A lysine on a loop of cyclic pyranopterin monophosphate synthase marked one end of the target site, with the starting binder's side chains gathered around it. From there the site ran along an isoleucine-rich helix to a β-strand. The binder, a 66-residue miniprotein, met it with two helices and a short strand.

Target sequence: MLTHIDTNGNAQMVDITEKNITQRLALATGLINMKYETLSLIQSQGHKKGDVLTVAKIAGIQAAKNTSNLIPLCHPISITGIEINFIIDMSASSITCTAKVECAGQTGVEMEALAAVSICLLTIYDMCKAVDRGMCISEIKLLEKSGGKAGDWMAR

Starting binder: GGSFSNLKFRLNDNTDLTPKELIEVARKFIKELEEDPESTGYSPEELKRLIRFLENFIDDLEKELQ

The predicted pose of the binder on its target:
Amino acid sequence: MLTHIDTNGNAQMVDITEKNITQRLALATGLINMKYETLSLIQSQGHKKGDVLTVAKIAGIQAAKNTSNLIPLCHPISITGIEINFIIDMSASSITCTAKVECAGQTGVEMEALAAVSICLLTIYDMCKAVDRGMCISEIKLLEKSGGKAGDWMAR
Amino acid sequence: GGSFSNLKFRLNDNTDLTPKELIEVARKFIKELEEDPESTGYSPEELKRLIRFLENFIDDLEKELQ
């Protein structure tokens, strides 16, 4: 137990009861642009072996679970839910990834959501780079967070 | 249950996958990659790495289910 001031006026333990266990949520997004033919290939293989998007989702789940191993100031967090979705836009030749991460804990899951999106998109890049080295990952950002002591937040 | 037992993996059709079902998806992927590796378009080294990653993912999920 950390306290602030002892009877001699010295600083001591900080009050850790500030951080309550609450239901925490974060939603992140990111974009990967590619050639039309690359995206067509991904779409045509969506239900077959070598399914890029399913592999990317698995990689994103693993990244969210292991974020504290990659981001030095992140604490280990027990995630209670992960939802990863892709939106394919053939006219823009892009895939949008969203990651919604949930936990019951004392800290938020924003970094876990951002890491999930980032690794999903890197996995798509890695698996398709033989046919398209010009793919571009962009617009990785937090869309919303909720349930923390600082309150809810949403991107404009 | 444990922290991972409540984890949901959602597909585009809004069907939730339990951790056990996600393990089954990953195992099926490994089997498909092994049965016809030349049809994947990936090199033997790339396939070996992908299969290793999927095996490690399965192991992590199995440990959390125990």

All structures and binding effects described here were computed, and none was measured. Each mutant was compared with the parent, the best design up to that point, and every edit refers to the binder.

## Mutant 1: Phe9Tyr

With Phe9Tyr, predicted binding went up. This strand residue kept its contact with target Ile61 and now touched Ile82 too, while binder Phe4 reached target Ser78. Tyrosine preserves the aromatic ring, which probably fitted better between the two isoleucines. The edit was kept.

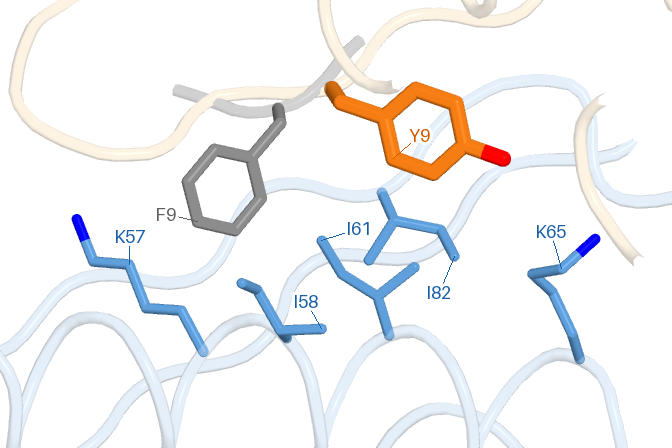
Phe9Tyr near target Ile61 and Ile82, with the old side chain gray, the new one orange and target residues blue, as in all close-ups. The close-ups each come from a single predicted structure, whose polar contacts are dashed; a bond that most other predictions lack is treated as absent in the text.

## Mutant 2: Phe57Val

The takeaway for Phe57Val was that modelled binding deteriorated. In the parent, this second-helix ring lay across target Ile58, Ile61 and Gln62. Valine is shorter and may have covered too little of that surface, but no reliable bound structure emerged to show it. The parent stood.

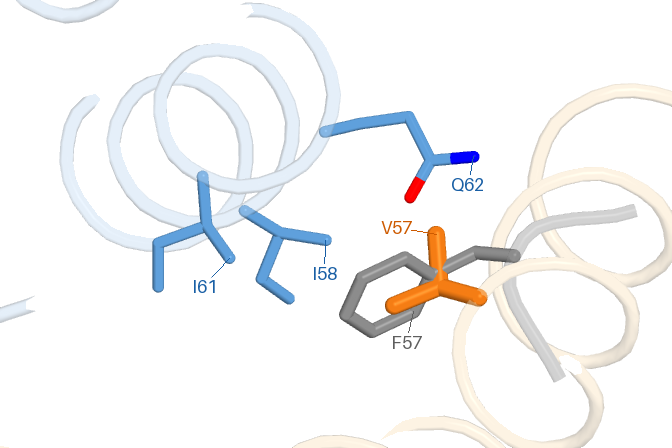
Phe57Val beside target Ile58, Ile61 and Gln62.

## Mutant 3: Phe4Thr/Tyr9Trp/Gly41Gln/Tyr42Arg

In silico, the affinity of Phe4Thr/Tyr9Trp/Gly41Gln/Tyr42Arg declined relative to the parent. Phe4 had touched target Ser78, Tyr9 the two isoleucines, and Tyr42 target Met127; Gly41 had no regular partner. Replacing these aromatics together may have disturbed the fit, but the mutant's placement was uncertain and no single edit could be blamed.

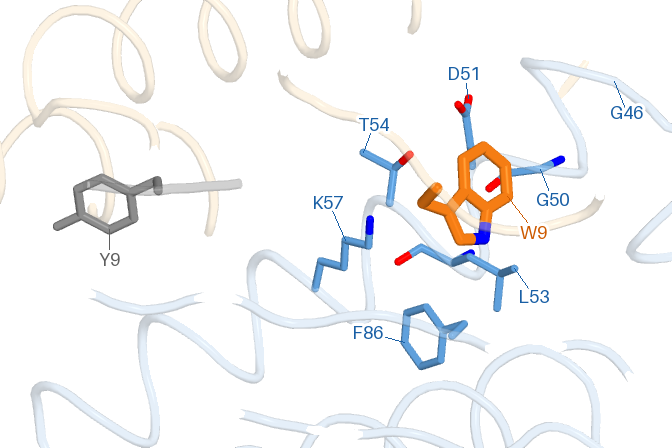
Tyr9Trp laid onto the parent's pose, with target residues including Leu53, Thr54, Lys57 and Phe86.

## Mutant 4: Leu7Thr

With Leu7Thr, predicted binding rose sharply. Leucine, in the loop before the binder's strand, had rested against target Ile79 and Thr80. Threonine stayed against Thr80 and hydrogen-bonded to the Ile79 backbone, and binder Phe29 gained contact with target Thr54. Exposed backbone offers polar partners that a leucine side chain cannot use, so the new bond probably helped anchor this stretch. This became the parent.

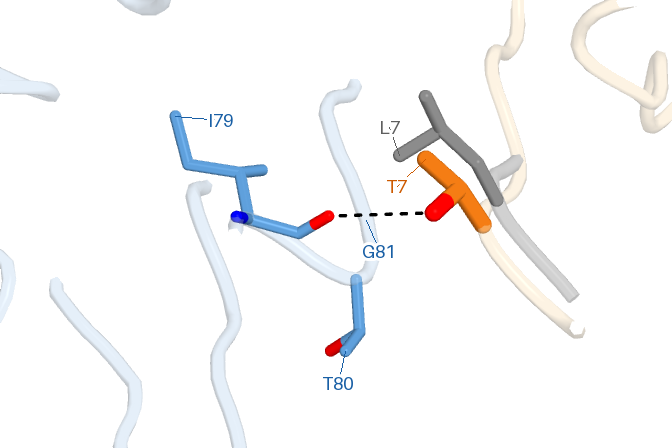
Leu7Thr beside target Ile79, Thr80 and Gly81.

## Mutant 5: Lys8Arg/Glu64Asp

For Lys8Arg/Glu64Asp, the upshot was improved computed binding. Strand position 8 kept its backbone hydrogen bonds to target Thr80 and Ile82, and position 64, on the second helix, kept its salt bridge to target Lys65. Binder Phe4 newly touched target Ile79. Both edits conserved charge, and the contacts did little to explain the gain. Both were carried forward.

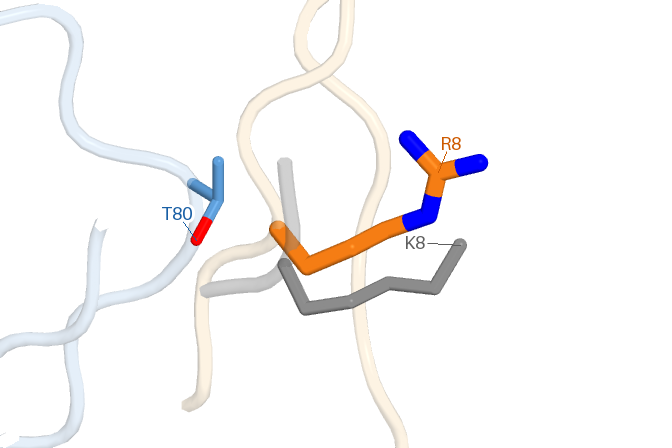
Lys8Arg next to target Thr80.

## Mutant 6: Phe4Ala/Glu32Lys/Tyr42Leu/Lys63Arg

The modelled affinity of Phe4Ala/Glu32Lys/Tyr42Leu/Lys63Arg fell far below the parent's. Phe4 had leaned on target Lys65 and Ile79, and Glu32 on target Lys49. Tyr42 had touched target Gly50 and Met127 and hydrogen-bonded to the Gly50 backbone, while Lys63 lacked a lasting contact. Lost rings and a positive charge beside Lys49 were both plausible causes, but no dependable complex was obtained.

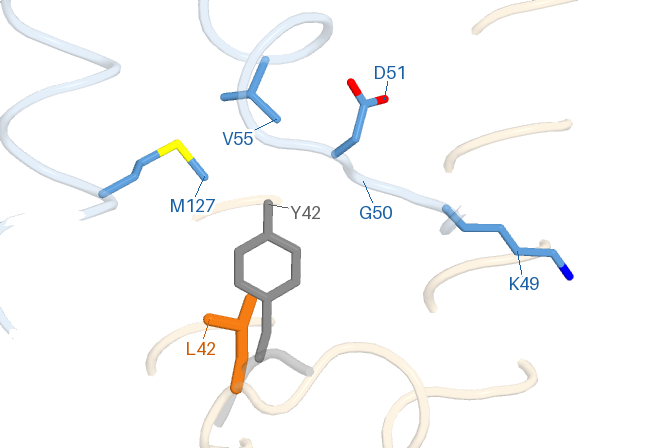
Tyr42Leu laid onto the parent's pose, near target Lys49, Gly50 and Met127.

## Mutant 7: Arg10Tyr

Under Arg10Tyr, predicted binding went down. Tyrosine preserved the strand's backbone hydrogen bond to target Ile82 and still lay against Glu83, but it could not replace arginine's salt bridge with that glutamate. Losing the charge pair was the likely cost, and Arg10 stayed.

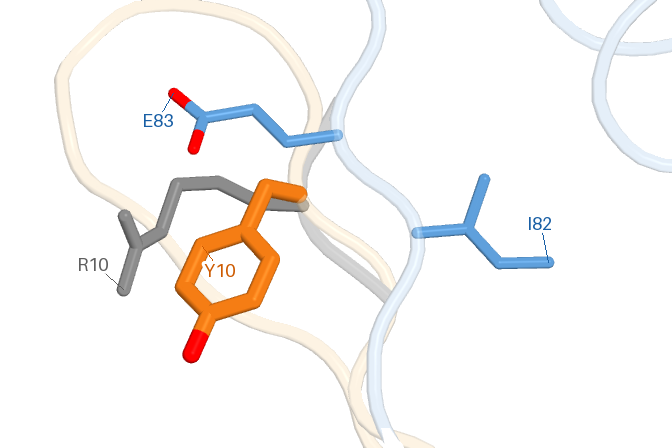
Arg10Tyr beside target Ile82 and Glu83.

## Mutant 8: Phe57Val

The takeaway for Phe57Val, now on a newer parent, was that computed binding held steady. Valine touched target Ile58 and Gln62 but not Ile61. Binder Leu54 lost target Ile58, and binder Arg10 came near the like-charged target Lys100. The edits adopted since Mutant 2 may have made the ring easier to spare, but with nothing gained, Phe57 remained.

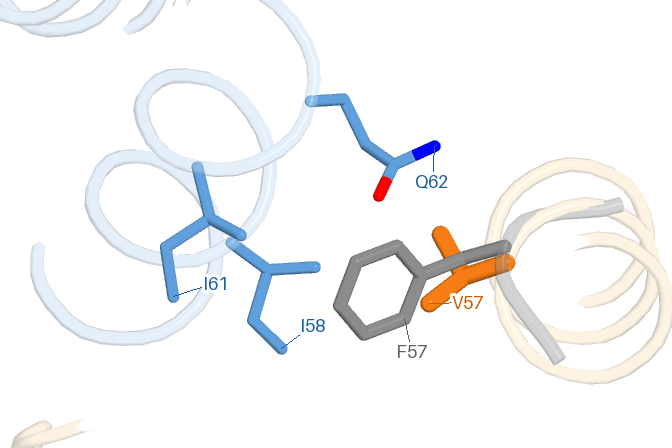
Phe57Val with target Ile58, Ile61 and Gln62.

## Mutant 9: Gly1Pro/Asn56Met

In silico, the affinity of Gly1Pro/Asn56Met was on par with the parent's. Position 1 had no stable contact either way, and position 56, on the second helix, only grazed target Gln62 before and after. Binder Asn12 lost a hydrogen bond to target Lys57 without evident cost. The pair was not adopted.

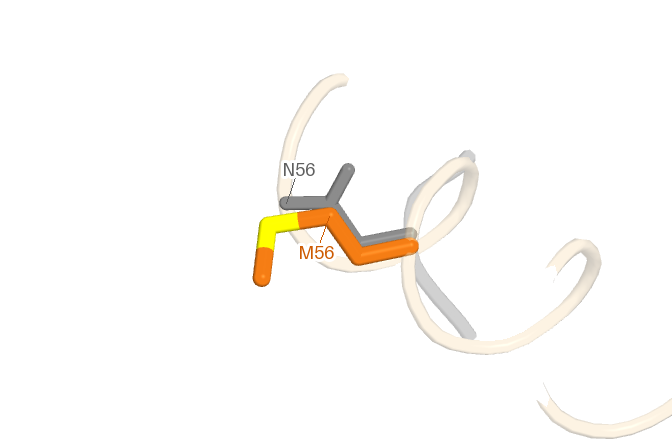
Asn56Met, with no target residue close enough to draw.

## Mutant 10: Gly1Pro

With Gly1Pro alone, predicted binding stayed put. Neither glycine nor proline engaged the target from the chain's tip, which probably explained why a stiffer residue mattered so little. Gly1 was retained.

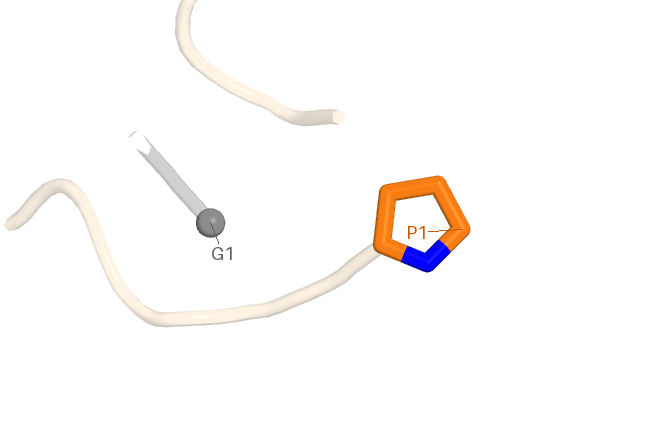
Gly1Pro, with the old binder laid onto the new pose and no target residue near enough to draw.

## Mutant 11: Ser5Ala/Asp13Gly/Leu33Ile/Asn56Met

For Ser5Ala/Asp13Gly/Leu33Ile/Asn56Met, the result was better modelled binding. On the first helix, Ile33 settled against target Lys49 and Gly50, which leucine had only brushed. Gly13 lightly touched target Glu83 and Asn85, whereas Ala5 and Met56 had no regular partners. Binder Leu11 gained contact with target Lys57, and Phe29 lost target Ile58.

Closer packing at position 33 could have helped, as could removing an acid near Glu83, but neither was tested alone. All four edits passed into the parent.

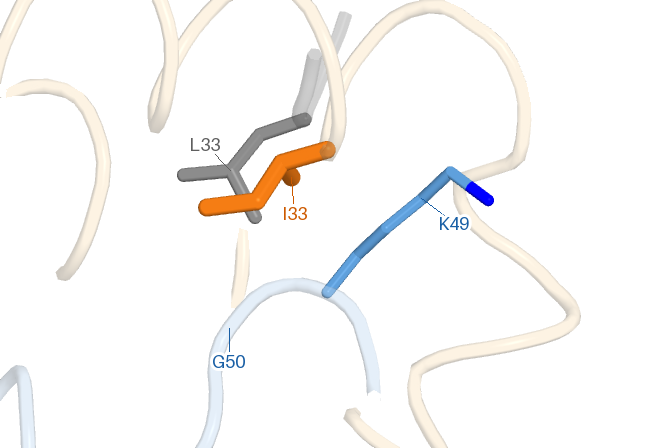
Leu33Ile beside target Lys49 and Gly50.

## Mutant 12: Arg10Glu/Glu32Asn

The computed affinity of Arg10Glu/Glu32Asn roughly matched the parent's. Position 10 lost its salt bridge to target Glu83 and its backbone bond to Ile84, but glutamate paired with target Lys57 instead. Asn32 still touched target Lys49, while binder Leu11 reached target Ile58 and Asn12 hydrogen-bonded to target Thr54. One charge pair may have compensated for the other, an exchange unavailable to tyrosine in Mutant 7. The parent was unchanged.

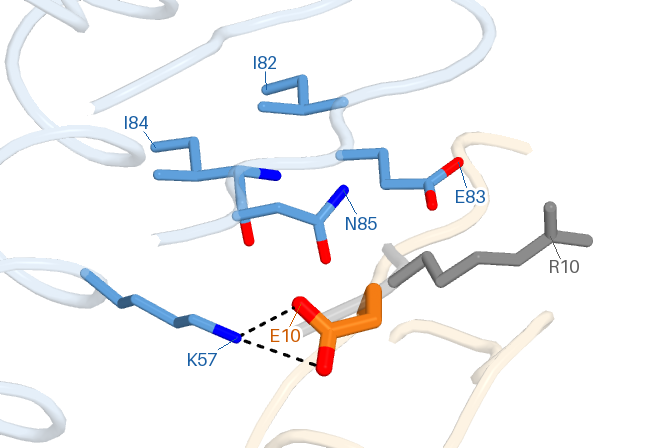
Arg10Glu among target Lys57, Ile82, Glu83, Ile84 and Asn85.

## Mutant 13: Thr7Val/Phe29Ile/Glu32Gln/Leu50Ser

With Thr7Val/Phe29Ile/Glu32Gln/Leu50Ser, predicted binding dropped steeply. Valine lacks the hydroxyl with which Thr7 presumably bonded to target Ile79. Phe29 had covered target Gly50, Thr54 and Val55, Leu50 had also met Val55, and Glu32 had touched Lys49. Polar anchoring and hydrophobic cover may both have suffered, though the mutant could not be placed with confidence.

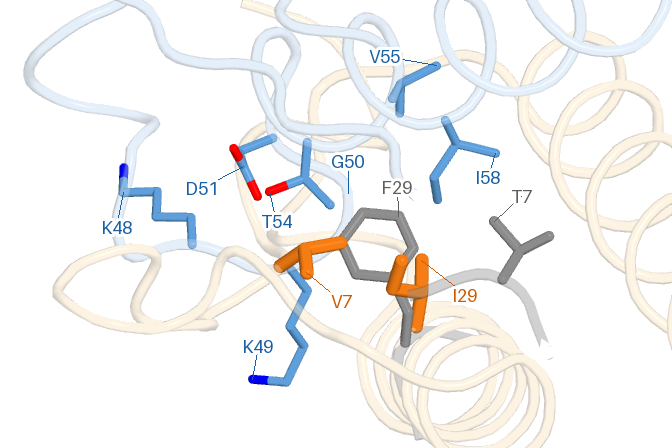
Thr7Val and Phe29Ile laid onto the parent's pose, with target residues including Gly50, Thr54 and Val55.

## Mutant 14: Phe4Arg/Phe29Leu/Leu50Lys/Phe53Lys

The takeaway for Phe4Arg/Phe29Leu/Leu50Lys/Phe53Lys was that modelled binding deteriorated severely. The original residues had made nonpolar contacts with the target: Phe4 at Lys65 and Ile79, Phe29 and Leu50 around Val55, and Phe53 at Ile58, Ala59 and Gln62. Positive charges probably suited this hydrophobic, lysine-flanked surface poorly, but there was no trustworthy complex to inspect.

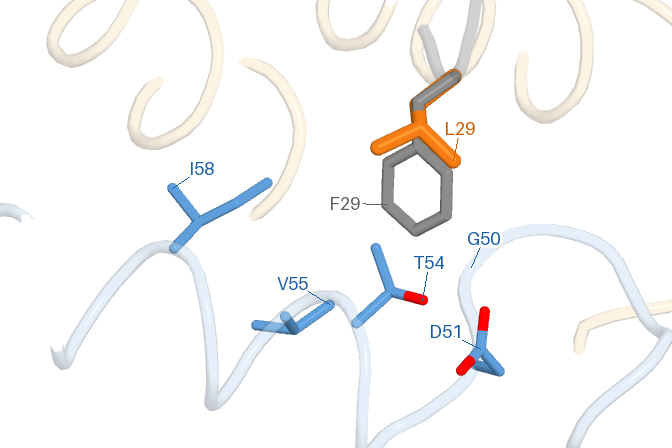
Phe29Leu laid onto the parent's pose, near target Gly50, Thr54, Val55 and Ile58.

## Mutant 15: Leu22Asn

In silico, the affinity of Leu22Asn declined greatly from the parent's. This first-helix leucine had only skimmed target Ile61, too little to explain the loss, and the mutant's binding mode was uncertain. Leu22 may have supported the binder's own core, where a polar asparagine would fit badly.

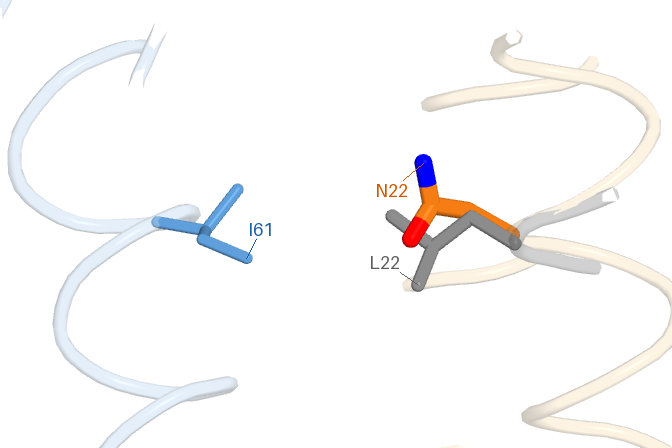
Leu22Asn near target Ile61.

## Mutant 16: Tyr42Phe/Leu61Ala

With Tyr42Phe/Leu61Ala, predicted binding went down a long way. From its loop, Tyr42 had hydrogen-bonded to target Gln45 and the Gly50 backbone while touching Met127. Binder Leu61, on the second helix, had made only glancing contact with target Lys65. Either the missing hydroxyl or a cavity in the binder could have been responsible, and no reliable structure distinguished them.

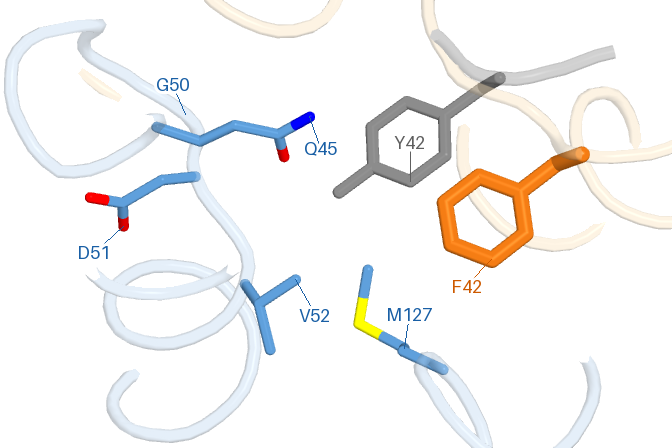
Tyr42Phe among target Gln45, Gly50, Asp51, Val52 and Met127.

## Mutant 17: Phe53Ile

For Phe53Ile, the upshot was much weaker computed binding. The second-helix ring had spanned target Ile58, Ala59 and Gln62, whereas isoleucine held no lasting contact. Hydrophobicity alone was apparently insufficient, and the position seemed to need phenylalanine's reach and flat face.

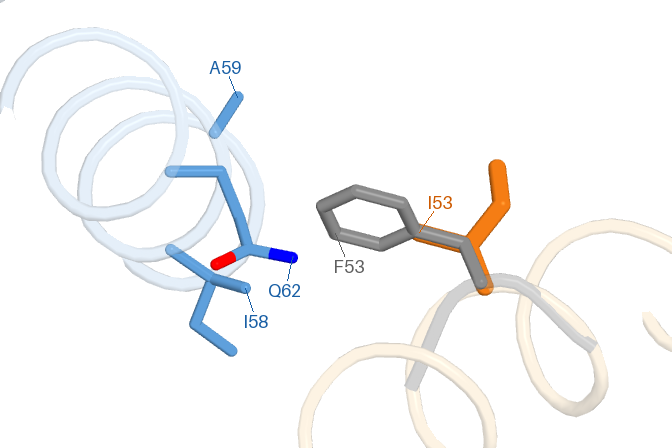
Phe53Ile beside target Ile58, Ala59 and Gln62.

## Mutant 18: Gly2Ala/Leu11Gly/Glu32Gln/Phe57Ala

The modelled affinity of Gly2Ala/Leu11Gly/Glu32Gln/Phe57Ala sank well below the parent's. The binder shifted, with position 11 losing target Lys57, position 32 losing Lys49, and Ala57 keeping only target Gln62. Binder Arg10 lost its backbone bonds to target Ile82 and Ile84 and its salt bridge to Glu83.

New contacts, from Ala2 lightly to target Ser78, Leu22 to target Ile58 and Tyr42 to the target Met127 backbone, did not compensate. Trimming two hydrophobic side chains may have let the strand slip, although the edits were not separated.

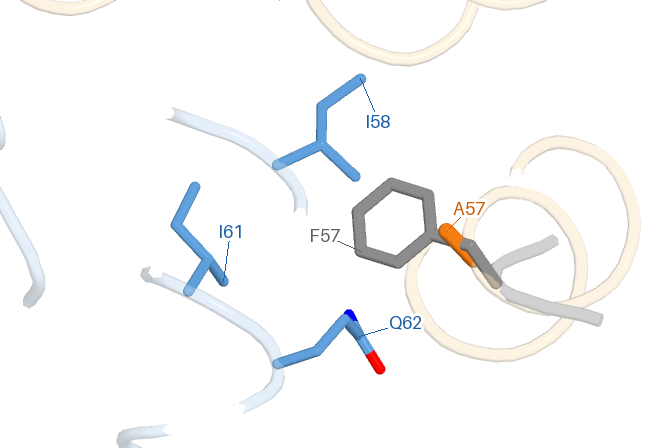
Phe57Ala beside target Ile58, Ile61 and Gln62.

## The final design and its site

Mutant 11 was the best design overall, with a confidently modelled interface and far better predicted binding than the start. It carried Ser5Ala/Leu7Thr/Lys8Arg/Phe9Tyr/Asp13Gly/Leu33Ile/Asn56Met/Glu64Asp.

Final binder: GGSFANTRYRLNGNTDLTPKELIEVARKFIKEIEEDPESTGYSPEELKRLIRFLEMFIDDLEKDLQ

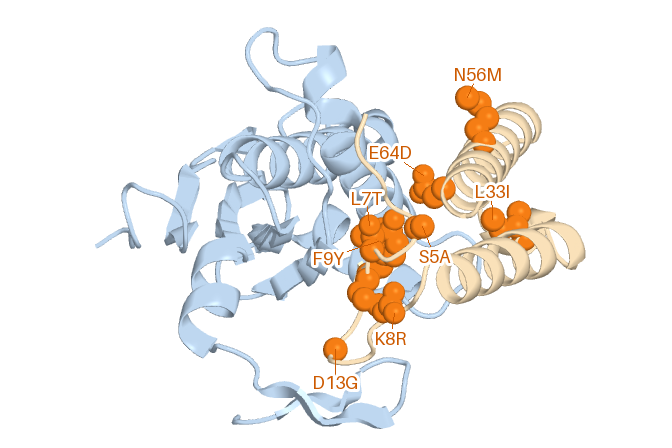
The final complex, with the target pale blue, the binder pale orange and side chains that differ from the start as orange spheres.

Along the target's strand, the predictions favored backbone pairing from binder positions 8 and 10, preceded by a small hydrogen-bonding residue, Thr7, at target Ile79. They preferred tyrosine to phenylalanine at position 9, against target Ile61 and Ile82. Position 10 appeared to need a charge that could pair with target Glu83 or Lys57.

On the target's helix, they favored hydrophobic cover from Val55 to Gln62, supplied by binder Phe29, Leu50, Phe53, Leu54 and Phe57. Phe53 had the clearest support, while valine was tolerated at position 57 in only one of two backgrounds. At the margins, the best design set Asp60 and Asp64 against target Lys65, Ile33 against target Lys49, and Tyr42 in hydrogen bonds with target Gln45 and Gly50, though these were not tested singly.

The predictions argued against shortening Phe53, putting a neutral ring at position 10 or making Leu22 polar. Less certainly, since the edits came in groups, they also argued against removing Tyr42's hydroxyl or placing positive charges on the binder's hydrophobic face.